# Fitting a nanobody to YjhB

How can a binder cover oily side chains without leaving the charged and polar groups beside them cut off from both water and partners? That is the problem posed by this site on the ADP-ribose pyrophosphatase YjhB, a NUDIX family protein from Actinomycetospora. Leucines, valines and prolines share the surface with arginines, a histidine and exposed loop backbone.

The target, possibly one domain of the protein: MPTIRLRVAVALTRETDHGPEVLVFDHRDHPEAGTQLPGGGVDPSESLEAAAHREVLEETGLTGIAVGARIAVHHRPTAEGAPRHTVLVRASTTETRDRWQYTVEGEGDDRGLVYLCRFVPLPAQVGFHHVPRPAHANGTVSPAENRS

The starting nanobody: QVQLVESGGGSVQAGGSLRLSCAASGNTIFLLLMGWFRQGPGKEREGVASIQRTDGSTYYTDSVKGRFTISQDNAKNTIYLQMNSLKPEDTAMYFCAGRFDLGGGYLDPEEYDYWGRGTQVTVSS

Predicted complex (target, then binder):
């Protein structure tokens, strides 16, 4: 079996008077890279929760986030065809700034890039799903749903 | 699970208009980028239009600019494709797609995780 790459994507939300918002960022110097959620590779021996805290800190400067449930797991191979799982994790913050600039820290290839962080409204929600168990290698994992 | 259901396809003469709809259901709160793709006979699937559902930013392939408009109704969890001035070369199966990641590749089918079954659009001369 090829080595599976594990990544986290963090849906970091806050509550506002006009509904929930999620933290995204743009690259100041590379706008063609598009708007992104915080996230990255999960290090060996690192839990998903620890990776979520680390990536948010390194890419946005935020601390004290509350990491919640896994929302979804997607299997999307790398461009070279290697297996990769990306876990979307819900988290929450009490951050009150609407936007700020942050110079990326840590040891990754993006160190020193400038991210333009901002909160944007979440789309209207139709229903909820439980996160299904991950499929075995090379499978696709679909979320389960149970409305509340 | 996320389900995407397209509707509004059909047959029209060149110069006509159609409006496609894609209703999303299930765990859709973080389905932040959605778009329309199409596959004509003997061709590979290609991006047509996409929308960032958080801020309304839109992206179009060059061949449809000025003729097609993507839009959203977040209260209904639905995106639309208004297709005007249709041409025979627009004939294709049209697919709705979505992803939770907002990164680049807004019109690249390889970057989308969820797909509808498609709706046929046929434009006759």
């Amino acid at each position: 079996m090829p080595t599976i790459r594990l990544r986290v994507a963090v849906a970091l939300t806050r509550e506002t008077d006009h509904g929930p918002e999620v933290l995204v960022f743009d690259h100041r110097d590379h706008p063609e890279a598009g708007t992104q959620l915080p996230g990255g590779g999960v290090d060996p021996s690192e839990s998903l929760e620890a990776a979520a805290h680390r990536e948010v800190l390194e890419e946005t400067g935020l601390t004290g986030i509350a990491v919640g449930a896994r929302i979804a797991v997607h299997h999307r191979p790398t461009a070279e065809g290697a297996p990769r799982h990306t876990v979307l994790v819900r988290a929450s913050t009490t951050e009150t700034r609407d936007r700020w600039q942050y110079t990326v820290e840590g040891e990754g290839d993006d160190r020193g890039l400038v991210y333009l962080c901002r909160f944007v409204p979440l789309p209207a929600q139709v229903g909820f799903h439980h996160v299904p168990r991950p499929a075995h290698a090379n499978g696709t994992v679909s979320p389960a749903e149970n409305r509340s | 699970q996320v389900q995407l259901v397209e509707s509004g396809g059909g047959s029209v003469q060149a110069g006509g208009s159609l409006r496609l709809s894609c209703a999303a259901s299930g765990n859709t709160i973080f389905l932040l980028l959605m778009g329309w793709f199409r596959q004509g006979p003997g061709k590979e699937r290609e991006g047509v239009a996409s929308i960032q559902r958080t801020d309304g930013s839109t992206y179009y392939t060059d061949s449809v600019k000025g003729r097609f408009t993507i839009s959203q109704d977040n209260a209904k969890n639905t995106i639309y494709l208004q297709m005007n001035s249709l041409k025979p070369e627009d004939t294709a199966m049209y697919f709705c797609a979505g992803r939770f990641d907002l990164g680049g590749g807004y019109l690249d089918p390889e970057e989308y995780d969820y797909w509808g079954r498609g709706t046929q659009v046929t434009v006759s001369s």

All structures and outcomes here are computed, so a prediction rather than an assay settles each comparison. Numbering runs sequentially along each chain, not by an antibody scheme. Substitutions are always in the binder, mostly in its loops CDR1, CDR2 and CDR3. Each variant is made from the working design, the best so far, and compared with it.

## CDR1 and the middle of CDR3

Problem. Does changing leucine 32 to alanine in CDR1, together with tyrosine 106 to serine in CDR3, leave binding unchanged?

Solution. No, predicted binding goes down. In the starting design, Leu32 rests against target Pro123, and Tyr106 hydrogen-bonds to the backbone of target Thr35. The shorter replacements may not reach these partners, but the variant has no reliable pose, and either substitution could be responsible.

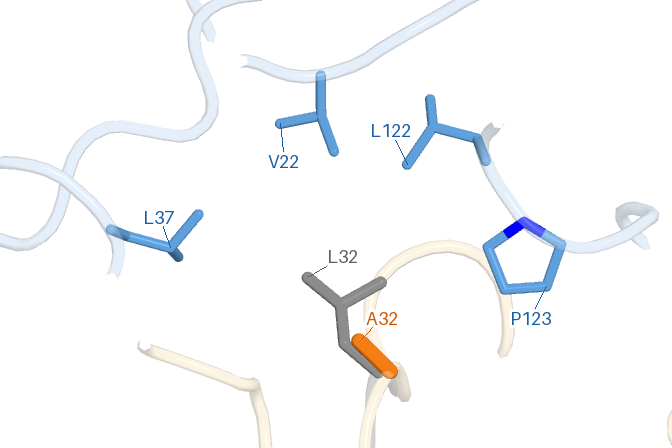
Leucine 32 to alanine, laid onto the earlier pose near target Leu122 and Pro123, with the old side chain gray, the new one orange and target residues blue. Each close-up shows one of several predicted models, with close polar atoms joined by dashes; some don't hold up in repeat predictions, and the text doesn't count them.

Problem. What is the net effect of changing isoleucine 29 to valine in CDR1?

Solution. Essentially none is predicted, and the working design stays. Valine keeps isoleucine's contact with target Leu122 and also touches target Phe128. Trading one branched hydrocarbon for a slightly smaller one appears to matter little here.

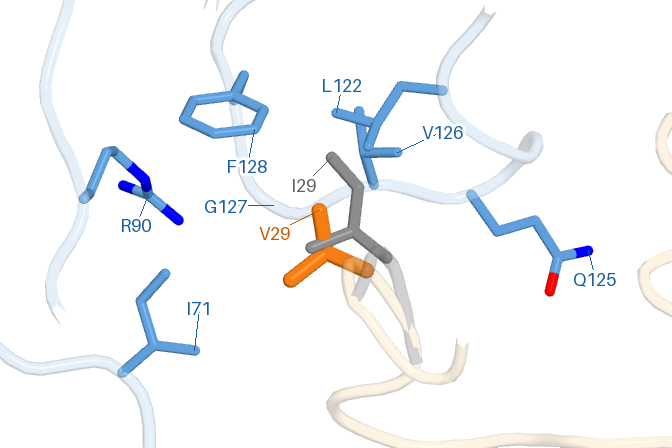
Isoleucine 29 to valine, with target Leu122 and Phe128.

Problem. Does glycine 104 to alanine, in CDR3, make a stronger binder?

Solution. Yes, it is predicted to be stronger, and Ala104 enters the working design. The backbone hydrogen bond to target Ala33 survives, and the added methyl group now packs against that residue. Alanine may also steady the loop, since it allows fewer conformations than glycine. The gain comes despite binder Phe100 losing touch with target Thr86.

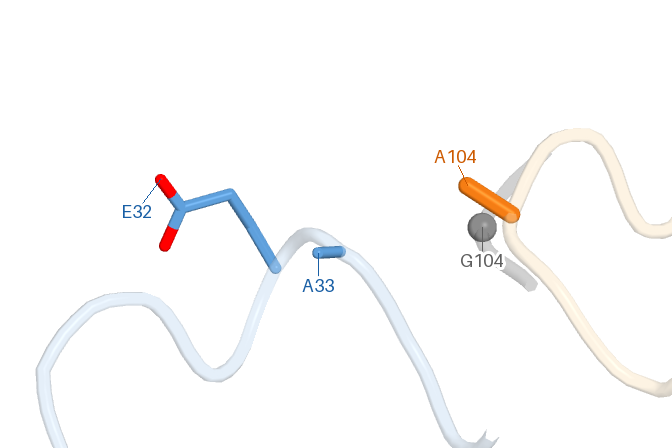
Glycine 104 to alanine, with target Glu32 and Ala33.

Problem. Would phenylalanine 100 to serine, in CDR3, bind better or worse than the working design?

Solution. Much worse, by prediction. Phe100 lies against target Ala72, His74 and Leu88, a largely nonpolar patch of strand. The variant cannot be placed with confidence, plausibly because small, polar serine leaves that patch uncovered.

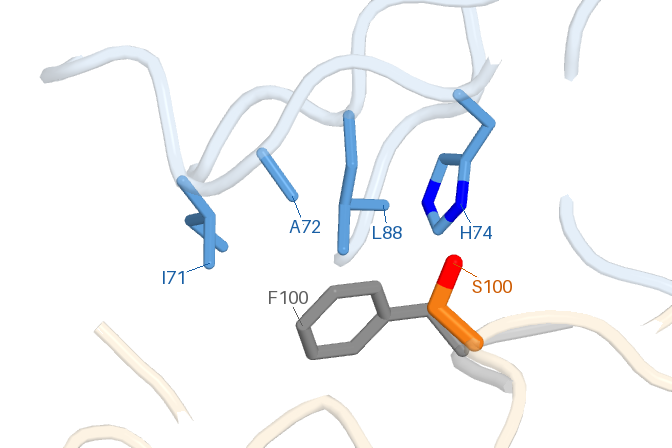
Phenylalanine 100 to serine, laid onto the earlier pose near target Ala72, His74 and Leu88.

## CDR1 and CDR2 along the target's 120s

Problem. What follows for binding from threonine 28 to phenylalanine, in CDR1?

Solution. Decline, as modelled. Thr28 only grazes target Val126. A large ring might seem a way to build on that contact, but no dependable pose emerges, and so faint an original contact does not explain the loss.

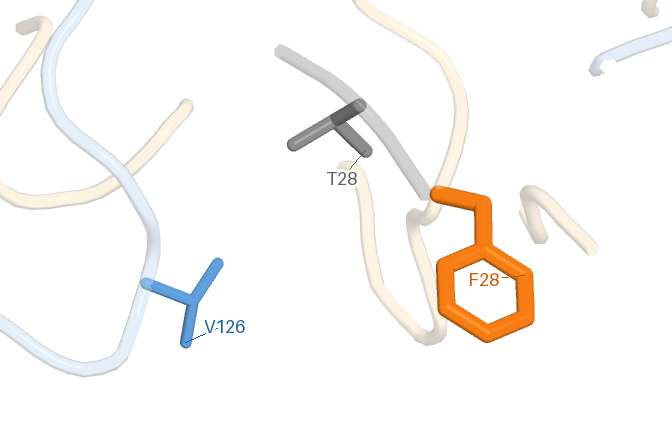
Threonine 28 to phenylalanine, laid onto the earlier pose near target Val126.

Problem. Would arginine 53 to isoleucine, in CDR2, tighten or loosen the grip on the target?

Solution. It is expected to loosen it greatly. Arg53 packs against target Pro123, a reminder that arginine has a long hydrocarbon stem as well as a charge. Isoleucine offers hydrocarbon too, yet the variant's placement is uncertain. Nonpolar character alone seems insufficient.

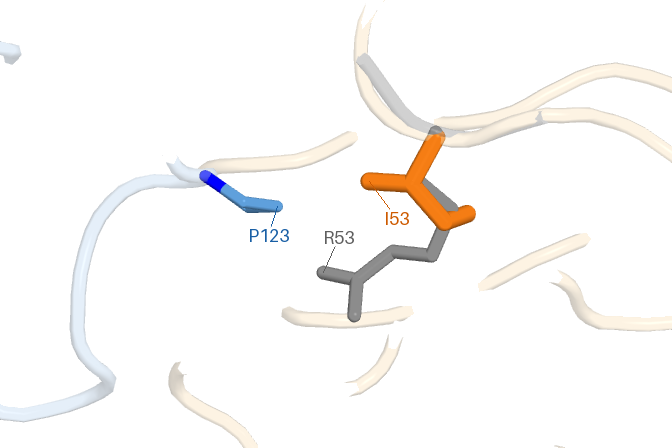
Arginine 53 to isoleucine, laid onto the earlier pose near target Pro123.

Problem. Is binding unchanged by asparagine 27 to alanine plus leucine 32 to phenylalanine, both in CDR1?

Solution. No, computed binding falls. Asn27 just brushes target Ile71, while Leu32 sits against target Pro123. A rigid ring may fit there less well than leucine, but the pose is unreliable and the two substitutions cannot be judged separately.

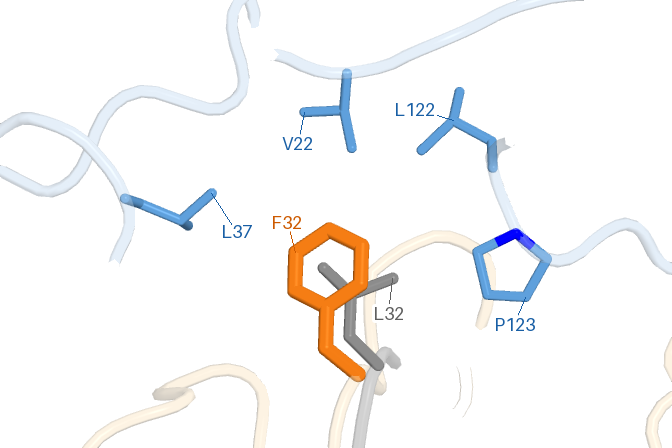
Leucine 32 to phenylalanine, with target Val22, Leu37, Leu122 and Pro123.

Problem. What is the net effect of threonine 54 to arginine, in CDR2?

Solution. A large predicted loss. Compact Thr54 packs against target Val120, whereas the variant finds no convincing pose. A long, charged side chain is probably a poor substitute at this close nonpolar contact.

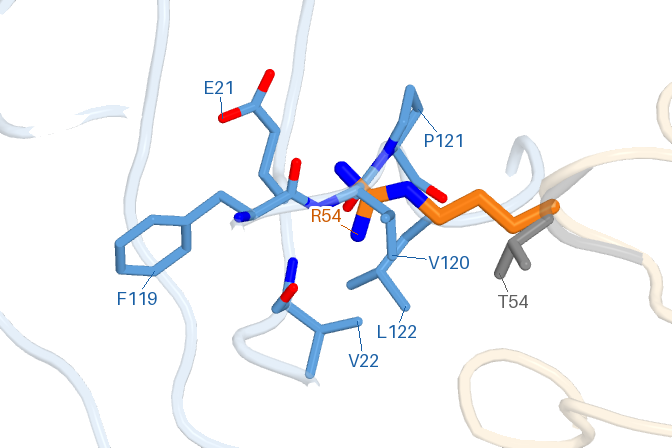
Threonine 54 to arginine, laid onto the earlier pose near target Val120 and Pro121.

Problem. Does isoleucine 29 to phenylalanine in CDR1, combined with arginine 53 to glutamine in CDR2, give a stronger binder?

Solution. No, it is predicted to be far weaker. In the working design, Ile29 touches target Leu122 and Gln125, and Arg53 touches target Pro123. The variant has no trustworthy pose. Since replacing Arg53 alone is already costly, glutamine is a reasonable suspect, though the new ring may also contribute.

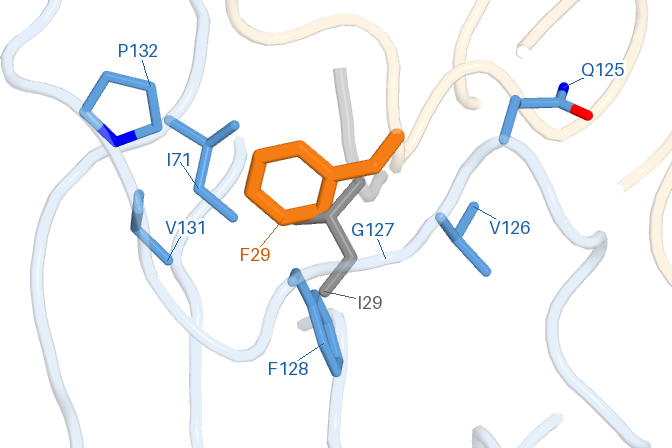
Isoleucine 29 to phenylalanine, with target Gln125, Val126 and Phe128.

## The His74 and Arg76 region, and CDR2

Problem. Would glutamate 111 to tyrosine, in CDR3, bind better or worse?

Solution. Worse, according to the prediction. Glu111 forms a salt bridge and a backbone hydrogen bond with target Arg76. Tyrosine removes the negative charge and adds bulk. Either might unsettle the loop, but the pose is too uncertain to tell.

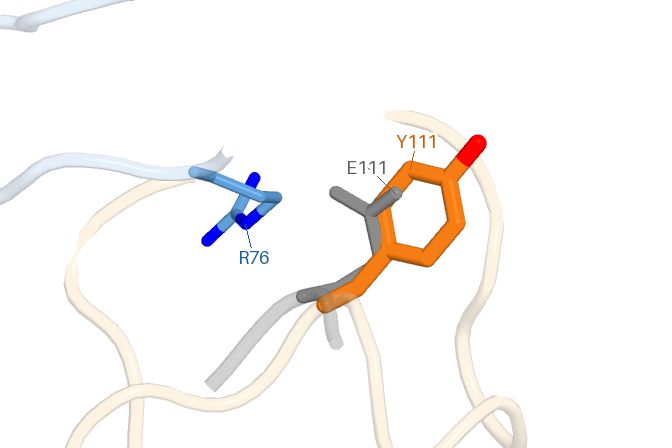
Glutamate 111 to tyrosine, with target Arg76.

Problem. What follows from phenylalanine 100 to leucine together with glutamate 111 to aspartate, both in CDR3?

Solution. Improvement, and a large one in the prediction. Both substitutions join the working design. Leu100 keeps the packing against target His74 and Leu88 but gives up target Ala72. The shorter Asp111 retains the negative charge yet hardly reaches target Arg76, so the earlier salt bridge is dispensable in this setting. These thinner contacts do not explain the gain, and neither substitution can take the credit alone.

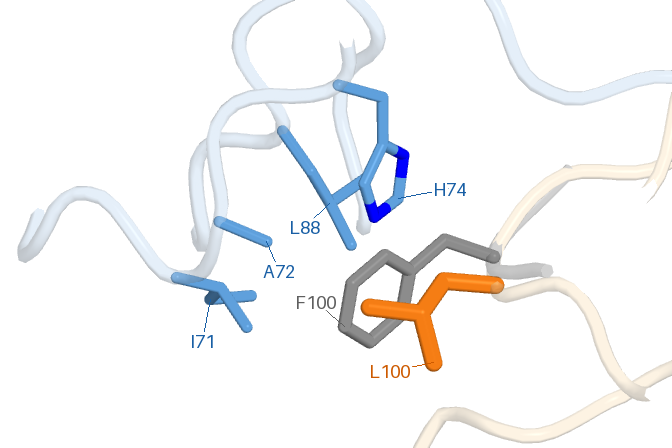
Phenylalanine 100 to leucine, with target Ala72, His74 and Leu88.

Problem. Would aspartate 55 to tryptophan in CDR2, with arginine 99 to tryptophan in CDR3, tighten or loosen the grip?

Solution. It is predicted to loosen it sharply. Asp55 makes only glancing contact with target Arg118, and Arg99 lies near the like charge of target Arg76. Removing that repulsion could help in principle, but the variant has no well-defined pose. One or both bulky rings may be hard to accommodate.

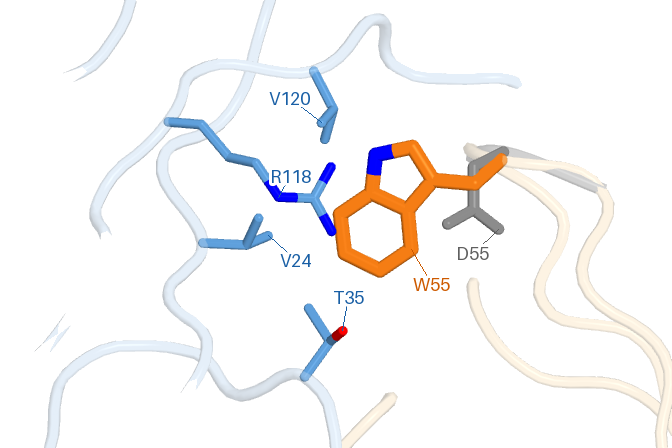
Aspartate 55 to tryptophan, laid onto the earlier pose near target Arg118 and Val120.

## The Leu122 and Thr35 contacts

Problem. Does isoleucine 29 to glutamate, in CDR1, leave binding unchanged?

Solution. No, predicted binding goes up, and Glu29 is carried forward. Packing against target Leu122 gives way to a salt bridge with target Arg90. That pairing is a likely source of the gain, and is one that valine could not offer.

The pose also shifts. Binder Arg99 now packs against target Arg76, while hydrogen bonds are lost between binder Gly103 and target Thr35, binder Ala104 and target Ala33, and binder Asp113 and target His74. The outcome reflects this whole rearrangement.

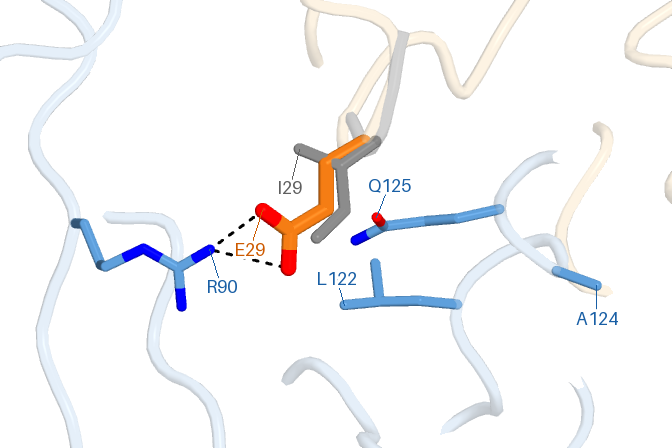
Isoleucine 29 to glutamate, with target Arg90 and Leu122.

Problem. What is the net effect of leucine 102 to isoleucine plus tyrosine 106 to aspartate, both in CDR3?

Solution. A net loss in modelled binding. Leu102 touches target Thr35, and Ile102 extends that contact to target Gln36 and Leu37. Asp106, however, finds no lasting partner, forfeiting tyrosine's hydrogen bond to the backbone of target Thr35. As the pose moves, binder Asp101 gains contact with target Leu88 and binder Ala104 loses target Ala33. The added packing may not repay these losses, although neither substitution is tested alone.

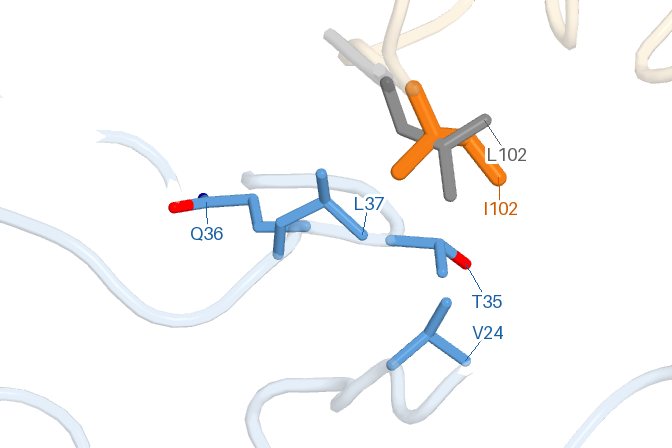
Leucine 102 to isoleucine, with target Thr35, Gln36 and Leu37.

## Around Val120 and Pro123

Problem. In the present working design, does arginine 53 to isoleucine in CDR2 make a stronger binder?

Solution. No, it is again predicted to be far weaker. This time the pose can be read: isoleucine packs against target Pro123 as arginine does, and binder Gly103 even regains its backbone hydrogen bond to target Thr35. The contacts leave the loss unexplained. Arginine's length or charge may matter in ways they do not reveal.

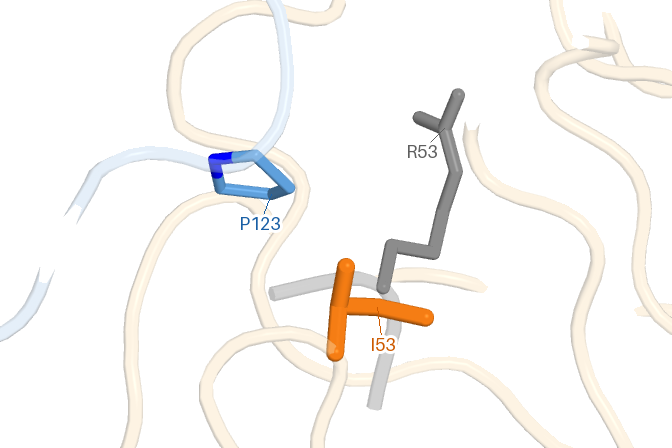
Arginine 53 to isoleucine, with target Pro123.

Problem. Would threonine 54 to serine, in CDR2, bind better or worse?

Solution. Much worse, as computed. Serine keeps the hydroxyl but lacks the methyl group of Thr54, which sits against target Val120, and the pose becomes unreliable. With both a larger and a smaller residue faring badly, this position seems to need threonine's compact, branched shape.

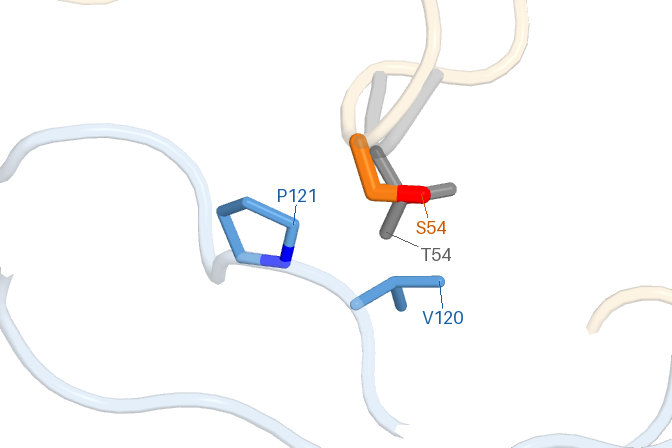
Threonine 54 to serine, laid onto the earlier pose near target Val120 and Pro121.

Problem. What follows from leucine 32 to valine, in CDR1?

Solution. Decline, and a steep one by prediction. Valine is still nonpolar, but it is shorter and branches nearer the backbone, so it may fail to reproduce leucine's fit against target Pro123. No credible pose is found. This lone substitution supports what the paired alanine and phenylalanine variants only suggest: shape matters here.

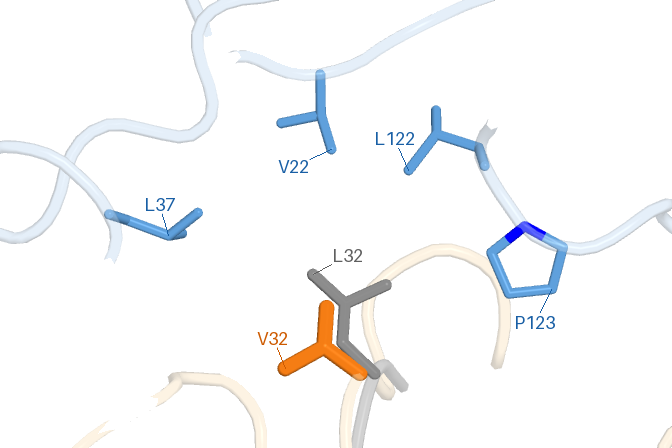
Leucine 32 to valine, laid onto the earlier pose near target Leu122 and Pro123.

## The whole interface

The best design overall carries isoleucine 29 to glutamate, phenylalanine 100 to leucine, glycine 104 to alanine and glutamate 111 to aspartate. Its interface is confidently modelled, and it is predicted to bind far better than the start.

Its sequence: QVQLVESGGGSVQAGGSLRLSCAASGNTEFLLLMGWFRQGPGKEREGVASIQRTDGSTYYTDSVKGRFTISQDNAKNTIYLQMNSLKPEDTAMYFCAGRLDLGAGYLDPEDYDYWGRGTQVTVSS

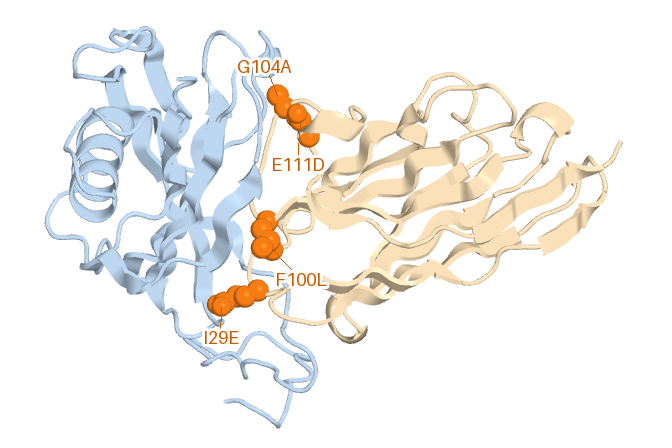
The final complex, with the target pale blue, the binder pale orange and side chains that differ from the start as orange spheres.

In CDR1 and CDR2, the predictions favor closely fitted side chains: Leu32 and Arg53 against target Pro123, and Thr54 against target Val120. They also favor an acidic residue at binder position 29, within reach of target Arg90. Binder Phe30 covers target Ala11, Thr13, Ile71, Arg90 and Leu122, and framework Asn74 touches target Pro123, though neither is tested by substitution.

In CDR3, they favor a small methyl side chain at position 104 against target Ala33, and a sizeable nonpolar residue at 100 against target His74, with Leu100 and Asp111 supported as a pair. Tyr106 appears worth keeping for its hydrogen bond to the backbone of target Thr35. Among the untested binder residues, Asp101 and Asp113 form salt bridges with target Arg76, and Tyr114 packs against and hydrogen-bonds to target His74.

The predictions argue against shortening the side chains at binder positions 32 and 54, replacing Arg53, or putting serine at 100. They also discourage new aromatic bulk, since every variant that introduces such a ring, alone or with another substitution, fares worse.